# Minibinder mutations against L-threonylcarbamoyladenylate synthase

The target is L-threonylcarbamoyladenylate synthase from Acidithiobacillaceae.

Target sequence: MPGHTPRRQELRQLVTHLRRGGVIAYPTEGVWGLGCDPRQRRALRRILHLKKRPQHKGVLLIAGRRSETAAFWSDQGISPALLEQYWPGTTLVLPARRQVPTWIRGRHTSVAVRVSNHSGVRALTRAFGSAIVSTSANRAGQQPARDLRTIRRYFGKHLPVLHARLGRQRRPSRIVDARTGQTLRS

Starting binder sequence: KVKLSKKQRKRLAKMLKRLRKIYDASDDDDVDEVLKLFAKMFKKFMKKNGLDSPALQGKWPSLASQAYTFLNVSDDGAPFSVDDIMRALNS

Structure prediction before any mutation:
Amino acid sequence: MPGHTPRRQELRQLVTHLRRGGVIAYPTEGVWGLGCDPRQRRALRRILHLKKRPQHKGVLLIAGRRSETAAFWSDQGISPALLEQYWPGTTLVLPARRQVPTWIRGRHTSVAVRVSNHSGVRALTRAFGSAIVSTSANRAGQQPARDLRTIRRYFGKHLPVLHARLGRQRRPSRIVDARTGQTLRS
Amino acid sequence: KVKLSKKQRKRLAKMLKRLRKIYDASDDDDVDEVLKLFAKMFKKFMKKNGLDSPALQGKWPSLASQAYTFLNVSDDGAPFSVDDIMRALNS
Repeated sequence: MPGHTPRRQELRQLVTHLRRGGVIAYPTEGVWGLGCDPRQRRALRRILHLKKRPQHKGVLLIAGRRSETAAFWSDQGISPALLEQYWPGTTLVLPARRQVPTWIRGRHTSVAVRVSNHSGVRALTRAFGSAIVSTSANRAGQQPARDLRTIRRYFGKHLPVLHARLGRQRRPSRIVDARTGQTLRS
Repeated sequence: KVKLSKKQRKRLAKMLKRLRKIYDASDDDDVDEVLKLFAKMFKKFMKKNGLDSPALQGKWPSLASQAYTFLNVSDDGAPFSVDDIMRALNS
């Protein structure tokens, strides 16, 4: 049976945790990620503390569907063909909507967004109703986690996780600036 | 196409690490100043290494913008690749 879709009860529990400002771990196409509700600054601060990441940096947003990302970016001046070319899979740097908080966009007027075909991510963000924060699941100086055992070693047994298969992608996602079409990372 | 020697590639890699340190130390009000500094650093590197052909003139602001955007959106600790810069120089 190709693909693994998380159980409905598990998804409800993860969504409740996200809405309460919690952090979760979840598999993606290539590595495990840490995620939270992007509209809850305290939840993002928990991730940034774990990662030792400066608060002024922007964050990546991930969703299973373009519509779940629409609140965060403006399509003004963006080629629809470019979106179809790169999503799903590629991280696009897009103009942030004016109301997007600084803790999401950092000190830029842009936001990094990826639409994912990963069945677990698609199920999770459908149940949550929005894109979530995405960053690699590692502590400073460590390799990103690629399995649940590593997640438990890094973050302990109490961090809620989405039980789904890690994808087979070996390389980090491509990054393209949607405003210019420039590839920032192959 | 532009090619760099092994020594030149090591110099570029060292400069890219310095860009990250500068980015990490800056704050929100410094964006334009950081971009100008990055452009100056790319300009100096390119001229010192003979990368001043007509096709390459003026590329340092674009390279600076590319580096800054990457540093803002990348996961922690991911190096800004020498290969990404070489691709931009050869685009």

All structures and binding effects here are computed rather than measured, and may be mistaken.

## Binder loop and helix contacts

Problem: What do the binder mutations D75→L (loop) and R87→W (helix 4) do to the starting design?

Solution: The mutant ranks far lower, so the start remains the current lead. D75 hydrogen-bonds to target T135 and the S136 backbone, and binder R87 to target S186. Hydrophobic replacements probably suit these polar partners poorly, though the mutant cannot be placed reliably.

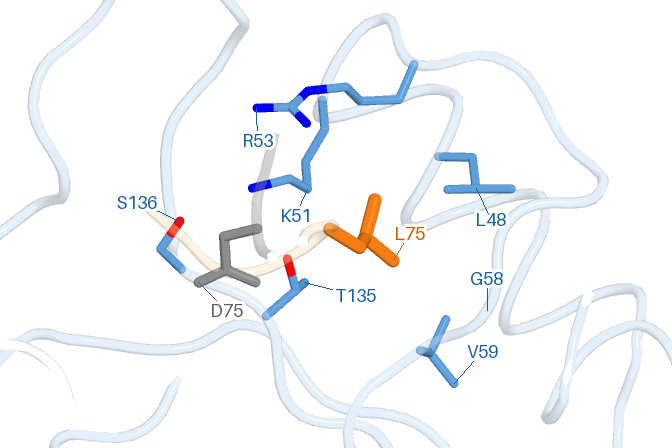
D75→L near target T135 and S136, with the old side chain gray, the new one orange and target residues blue. Only one of the repeated predictions is pictured each time, with dashes for its possible hydrogen bonds; only those that persist from model to model count as bonds in the text.

Problem: How do Y23→Q (helix 1) and Q66→Y (helix 3) fare?

Solution: They are predicted to impair binding severely. Y23 lies against target H56, K57 and R107, while binder Q66 hydrogen-bonds to target Q182. No dependable pose emerges; lost aromatic packing or a lost amide bond could be responsible.

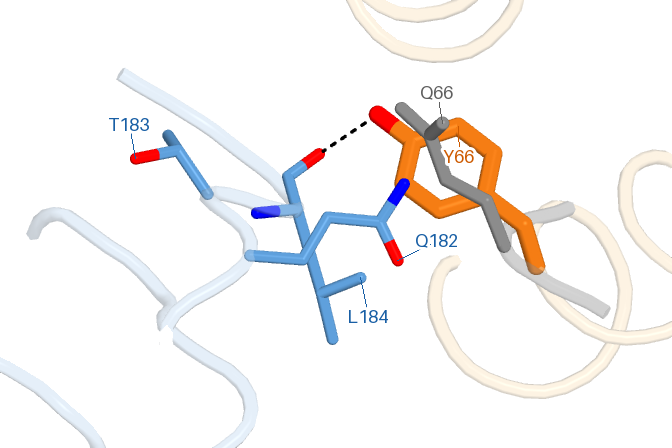
Q66→Y with target Q182, T183 and L184.

Problem: What follows from V73→I (helix 3) with D76→S (loop)?

Solution: This pair ranks much lower. V73 nestles against target V93, A112 and I175, and binder D76 forms a salt bridge with target R53. Isoleucine may crowd the hydrophobic patch, but the mutant's placement is uncertain, and the pair does not show whether the bridge matters.

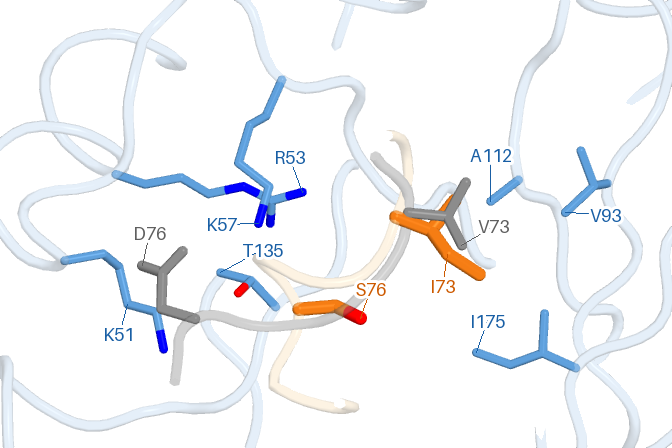
V73→I and D76→S, overlaid on the lead's pose, with target R53, V93, A112 and I175.

Problem: Where do Y23→L and V73→D rank together?

Solution: They rank far lower than the current lead. Leucine removes the ring beside target K57, and aspartate brings charge to the hydrophobic patch around target I175. Burying that charge is probably costly, although no trustworthy pose confirms it.

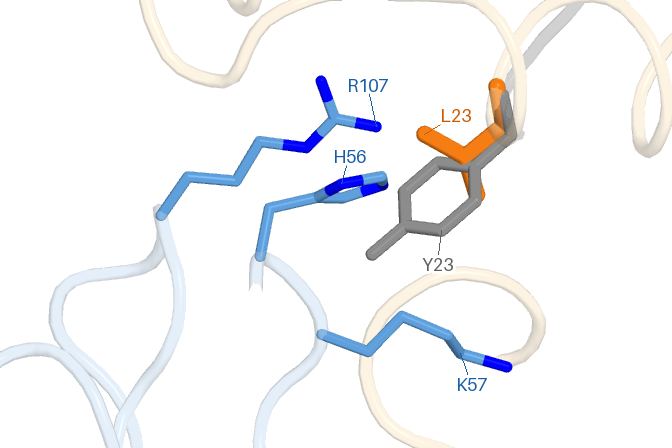
Y23→L, overlaid on the lead's pose, with target H56, K57 and R107.

## Around target R107 and H108

Problem: What happens when helix 3 takes L71→Y and N72→Y?

Solution: Predicted binding is about unchanged, and the lead stays. Binder position 71 loses its backbone hydrogen bond to target K57. Binder Y72 trades asparagine's bonds with target G58 for bonds to the target's R105 and S110 backbones, while resting against its H108. The pose shifts, and gains may offset losses.

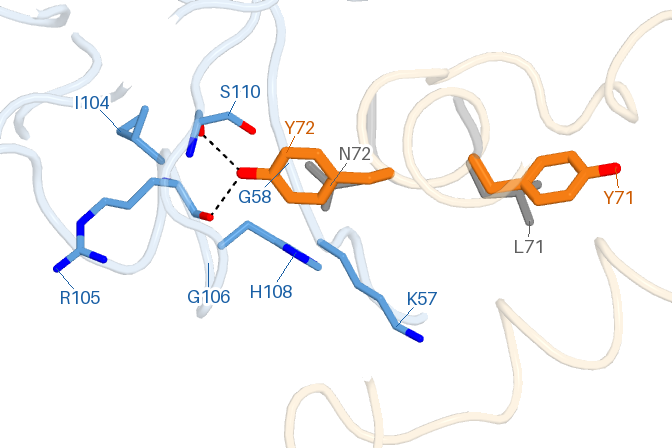
L71→Y and N72→Y with target K57, G58, R105, H108 and S110.

Problem: How does V31→A (helix 2) with R87→K compare?

Solution: The mutant ranks higher and becomes the current lead. V31 touches target R107, whereas alanine meets target H108; lysine keeps the hydrogen bond to target S186. The binder shifts, its Y23 and S26 gaining backbone bonds to target K57 as its S74 loses that link. The smaller alanine may permit this resettling, but neither mutation is tested alone.

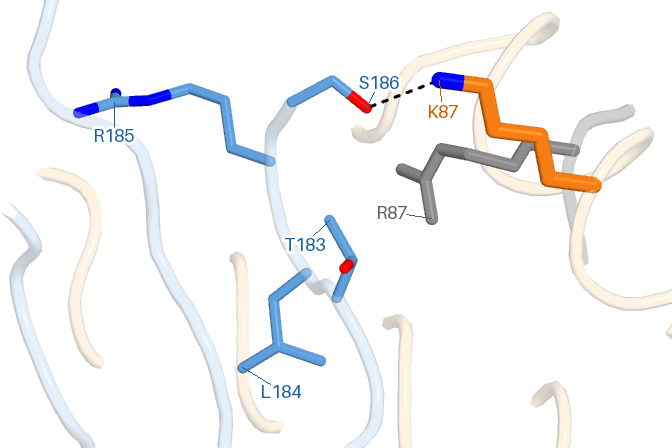
R87→K with target L184, R185 and S186.

Problem: What do A31→Q and D76→E do to this new lead?

Solution: They are predicted to impair binding greatly. A31 sits against target H108, while binder D76 now only grazes target R53 and R185. Both replacements are longer, so crowding is plausible, but there is no reliable model of the complex.

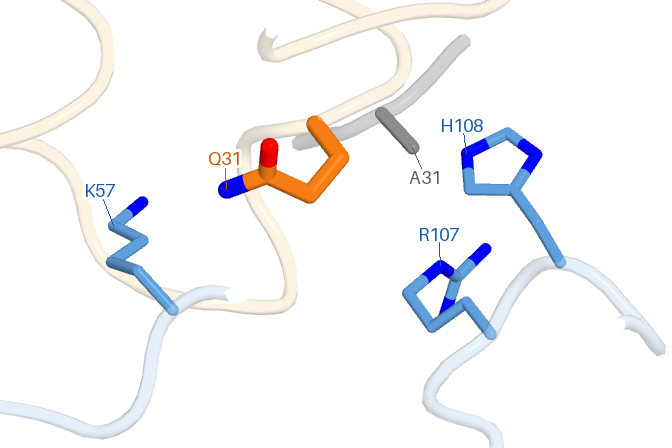
A31→Q, overlaid on the lead's pose, with target K57, R107 and H108.

## Binder helix 3 and the target's C-terminal tail

Problem: What is the effect of F70→Y (helix 3) and D75→N?

Solution: The pair ranks lower. Tyrosine keeps phenylalanine's packing with target I175 and R185 but loses target L184. Asparagine retains backbone-mediated bonds to target T135 and S136, without aspartate's side-chain bonds. Either the added hydroxyl or the missing charge could account for the drop.

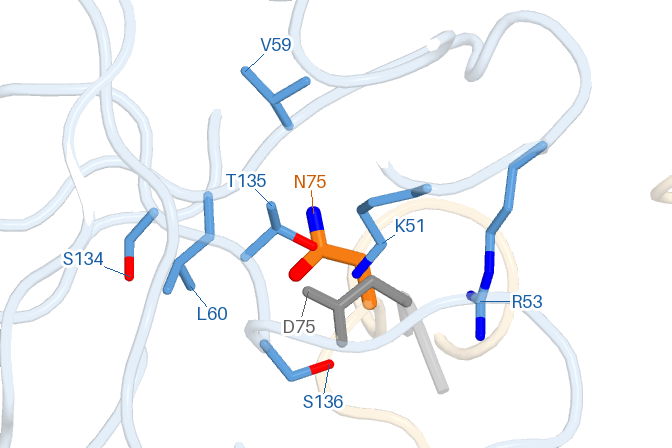
D75→N with target R53, T135 and S136.

Problem: How does the binder respond to F70→V with F80→P (loop)?

Solution: These mutations are predicted to improve binding, and both join the current lead. Valine still contacts target L184 and R185, while proline only brushes the target L184 that phenylalanine leans on. Binder Q66 gains a bond to that residue's backbone, and binder D76 a salt bridge to target R185. Shedding the rings may let the target's tail fit better.

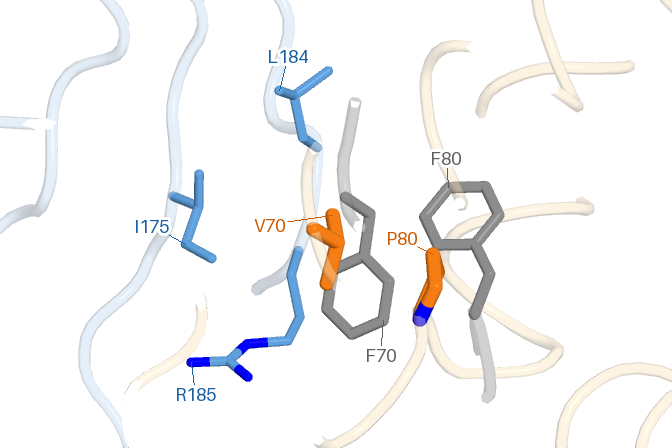
F70→V and F80→P with target I175, L184 and R185.

Problem: What comes of Q66→V and N72→H, both in helix 3?

Solution: The mutant ranks lower. Valine stays against target L184 but cannot make glutamine's hydrogen bond to its backbone. Histidine packs against target K57 and H108, where asparagine has only glancing contacts. The added packing apparently fails to offset the polar losses, which include binder D76's bridge.

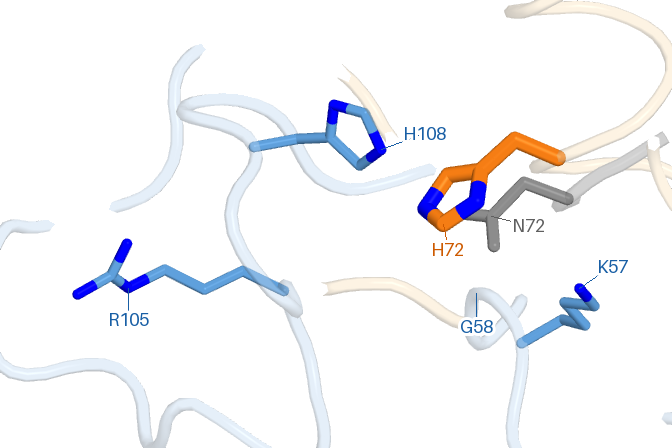
N72→H with target K57, G58 and H108.

Problem: Where do the loop mutations D75→T and P80→W rank?

Solution: They rank far lower. In the current lead, D75 forms a salt bridge with target R114; threonine loses it, despite backbone-mediated bonds to target S134, T135 and S136. Tryptophan, like proline, scarcely reaches the target's tail. Lost charge would fit every D75 mutant, though removing proline may also loosen the loop.

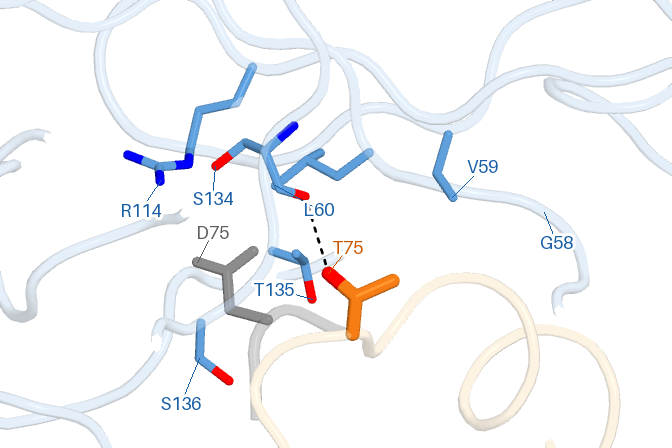
D75→T with target R114, S134, T135 and S136.

Problem: What do D32→L (helix 2) and D84→T (helix 4) change?

Solution: They are predicted to impair binding sharply. D32 has no lasting target contact, whereas binder D84 rests on target R185 and hydrogen-bonds to target S186. That makes position 84 the likelier cause, but the mutant gives no credible pose to check.

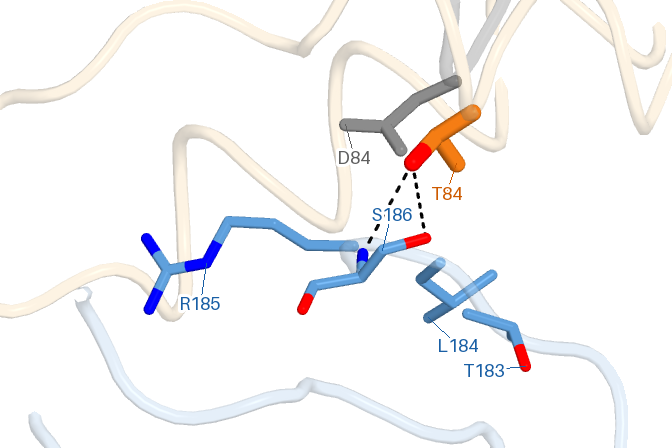
D84→T with target R185 and S186.

Problem: How does N72→Q fare alongside D84→A?

Solution: This mutant ranks much lower. Glutamine gains a hydrogen bond to target H108, but alanine loses the bonds to target S186, keeping only its packing on target R185. Binder T69 also leaves target V93. Both D84 mutants suggest that the carboxylate helps hold the tail.

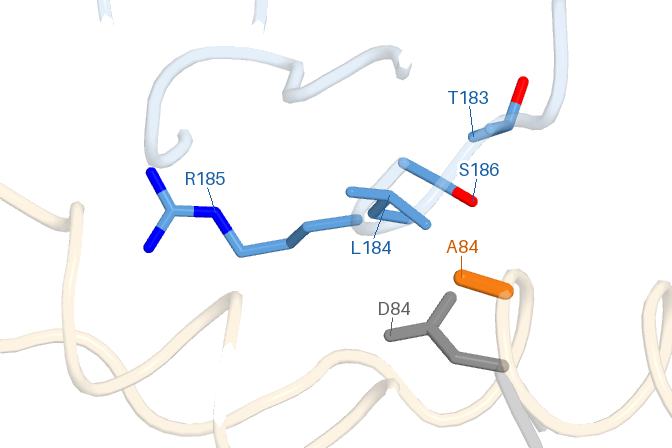
D84→A with target R185 and S186.

## Binder loops near target K57 and S136

Problem: What results from S65→R (helix 3) and D76→A?

Solution: The pair ranks higher and is carried forward as the current lead. Neither residue at binder position 65 contacts the target steadily. Alanine gives up packing on target P172 and the bridge to target R185, merely skimming target S136 and P144. Meanwhile, binder D28 gains packing with target H56 and G106, and binder S74 bonds to the target's G58 backbone. The benefit may be indirect, since the mutated residues' own contacts do not explain it.

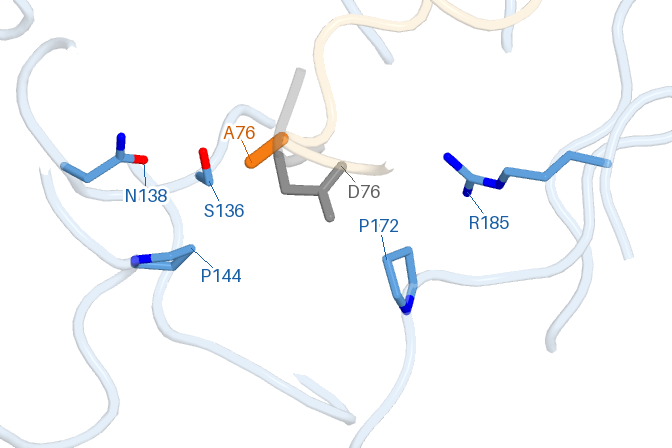
D76→A with target S136, P144, P172 and R185.

Problem: How do Y23→L and D27→W (loop) affect this lead?

Solution: They are predicted to impair binding severely. Y23 packs against target K57 and shares a backbone bond with it, while binder D27 hardly reaches target Q55. The mutant's placement is unresolved, as with every Y23 replacement, which suggests that the tyrosine matters.

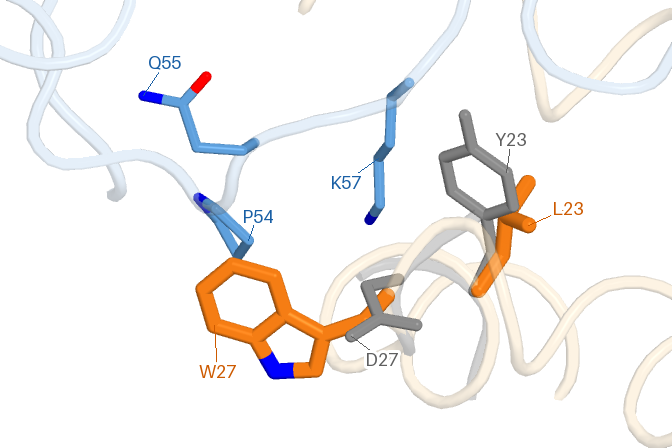
Y23→L and D27→W, overlaid on the lead's pose, with target P54, Q55 and K57.

Problem: What happens with Q66→L and S74→H (loop)?

Solution: The mutant ranks lower. Leucine preserves packing with target L184 but loses hydrogen bonds to its backbone and to target Q182. Histidine exchanges serine's bond to target G58 for packing against target R53 and K57. Packing seems a poor substitute for these bonds.

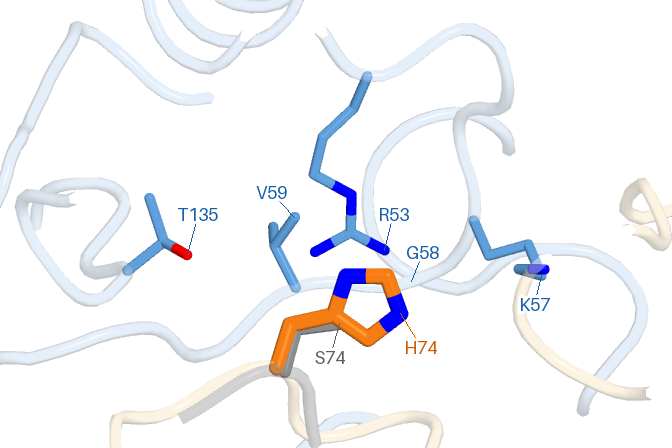
S74→H with target R53, K57, G58 and T135.

## What the target wants from a binder

The best design carries V31→A, S65→R, F70→V, D76→A, F80→P and R87→K. It ranks far higher than the start, and its interface is predicted with confidence.

Best binder sequence: KVKLSKKQRKRLAKMLKRLRKIYDASDDDDADEVLKLFAKMFKKFMKKNGLDSPALQGKWPSLARQAYTVLNVSDAGAPPSVDDIMKALNS

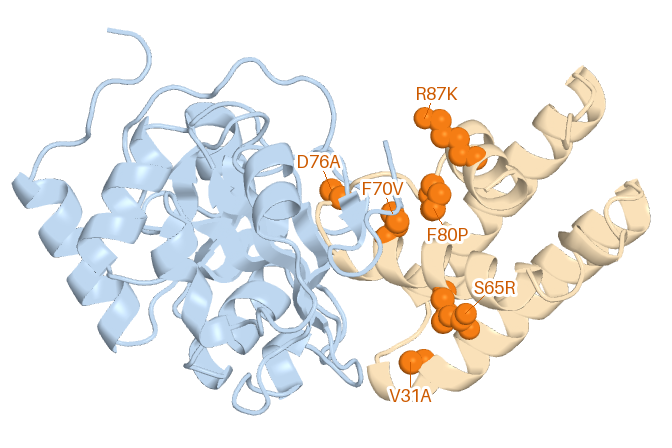
The whole final complex, with the target pale blue, the binder pale orange and side chains that differ from the start as orange spheres.

Because all mutations come in pairs, single-position preferences are inferences. The predictions favor an aromatic binder Y23 against target K57, and compact binder residues T69, V70 and V73 on the hydrophobic surface of target V93, A112, I175 and L184.

Around that patch they favor polar side chains: binder Q66 for target Q182 and the L184 backbone, binder S74 for target G58, and binder D84 for target S186. Binder D75 seems best kept acidic, though its partner varies between models and is target R185 in the best design.

Small residues at binder positions 31, 76 and 80 accompany higher rankings. The predictions disfavor adding bulk there, placing charge or a larger side chain at binder position 73, and swapping the key hydrogen-bonding side chains for hydrophobic ones.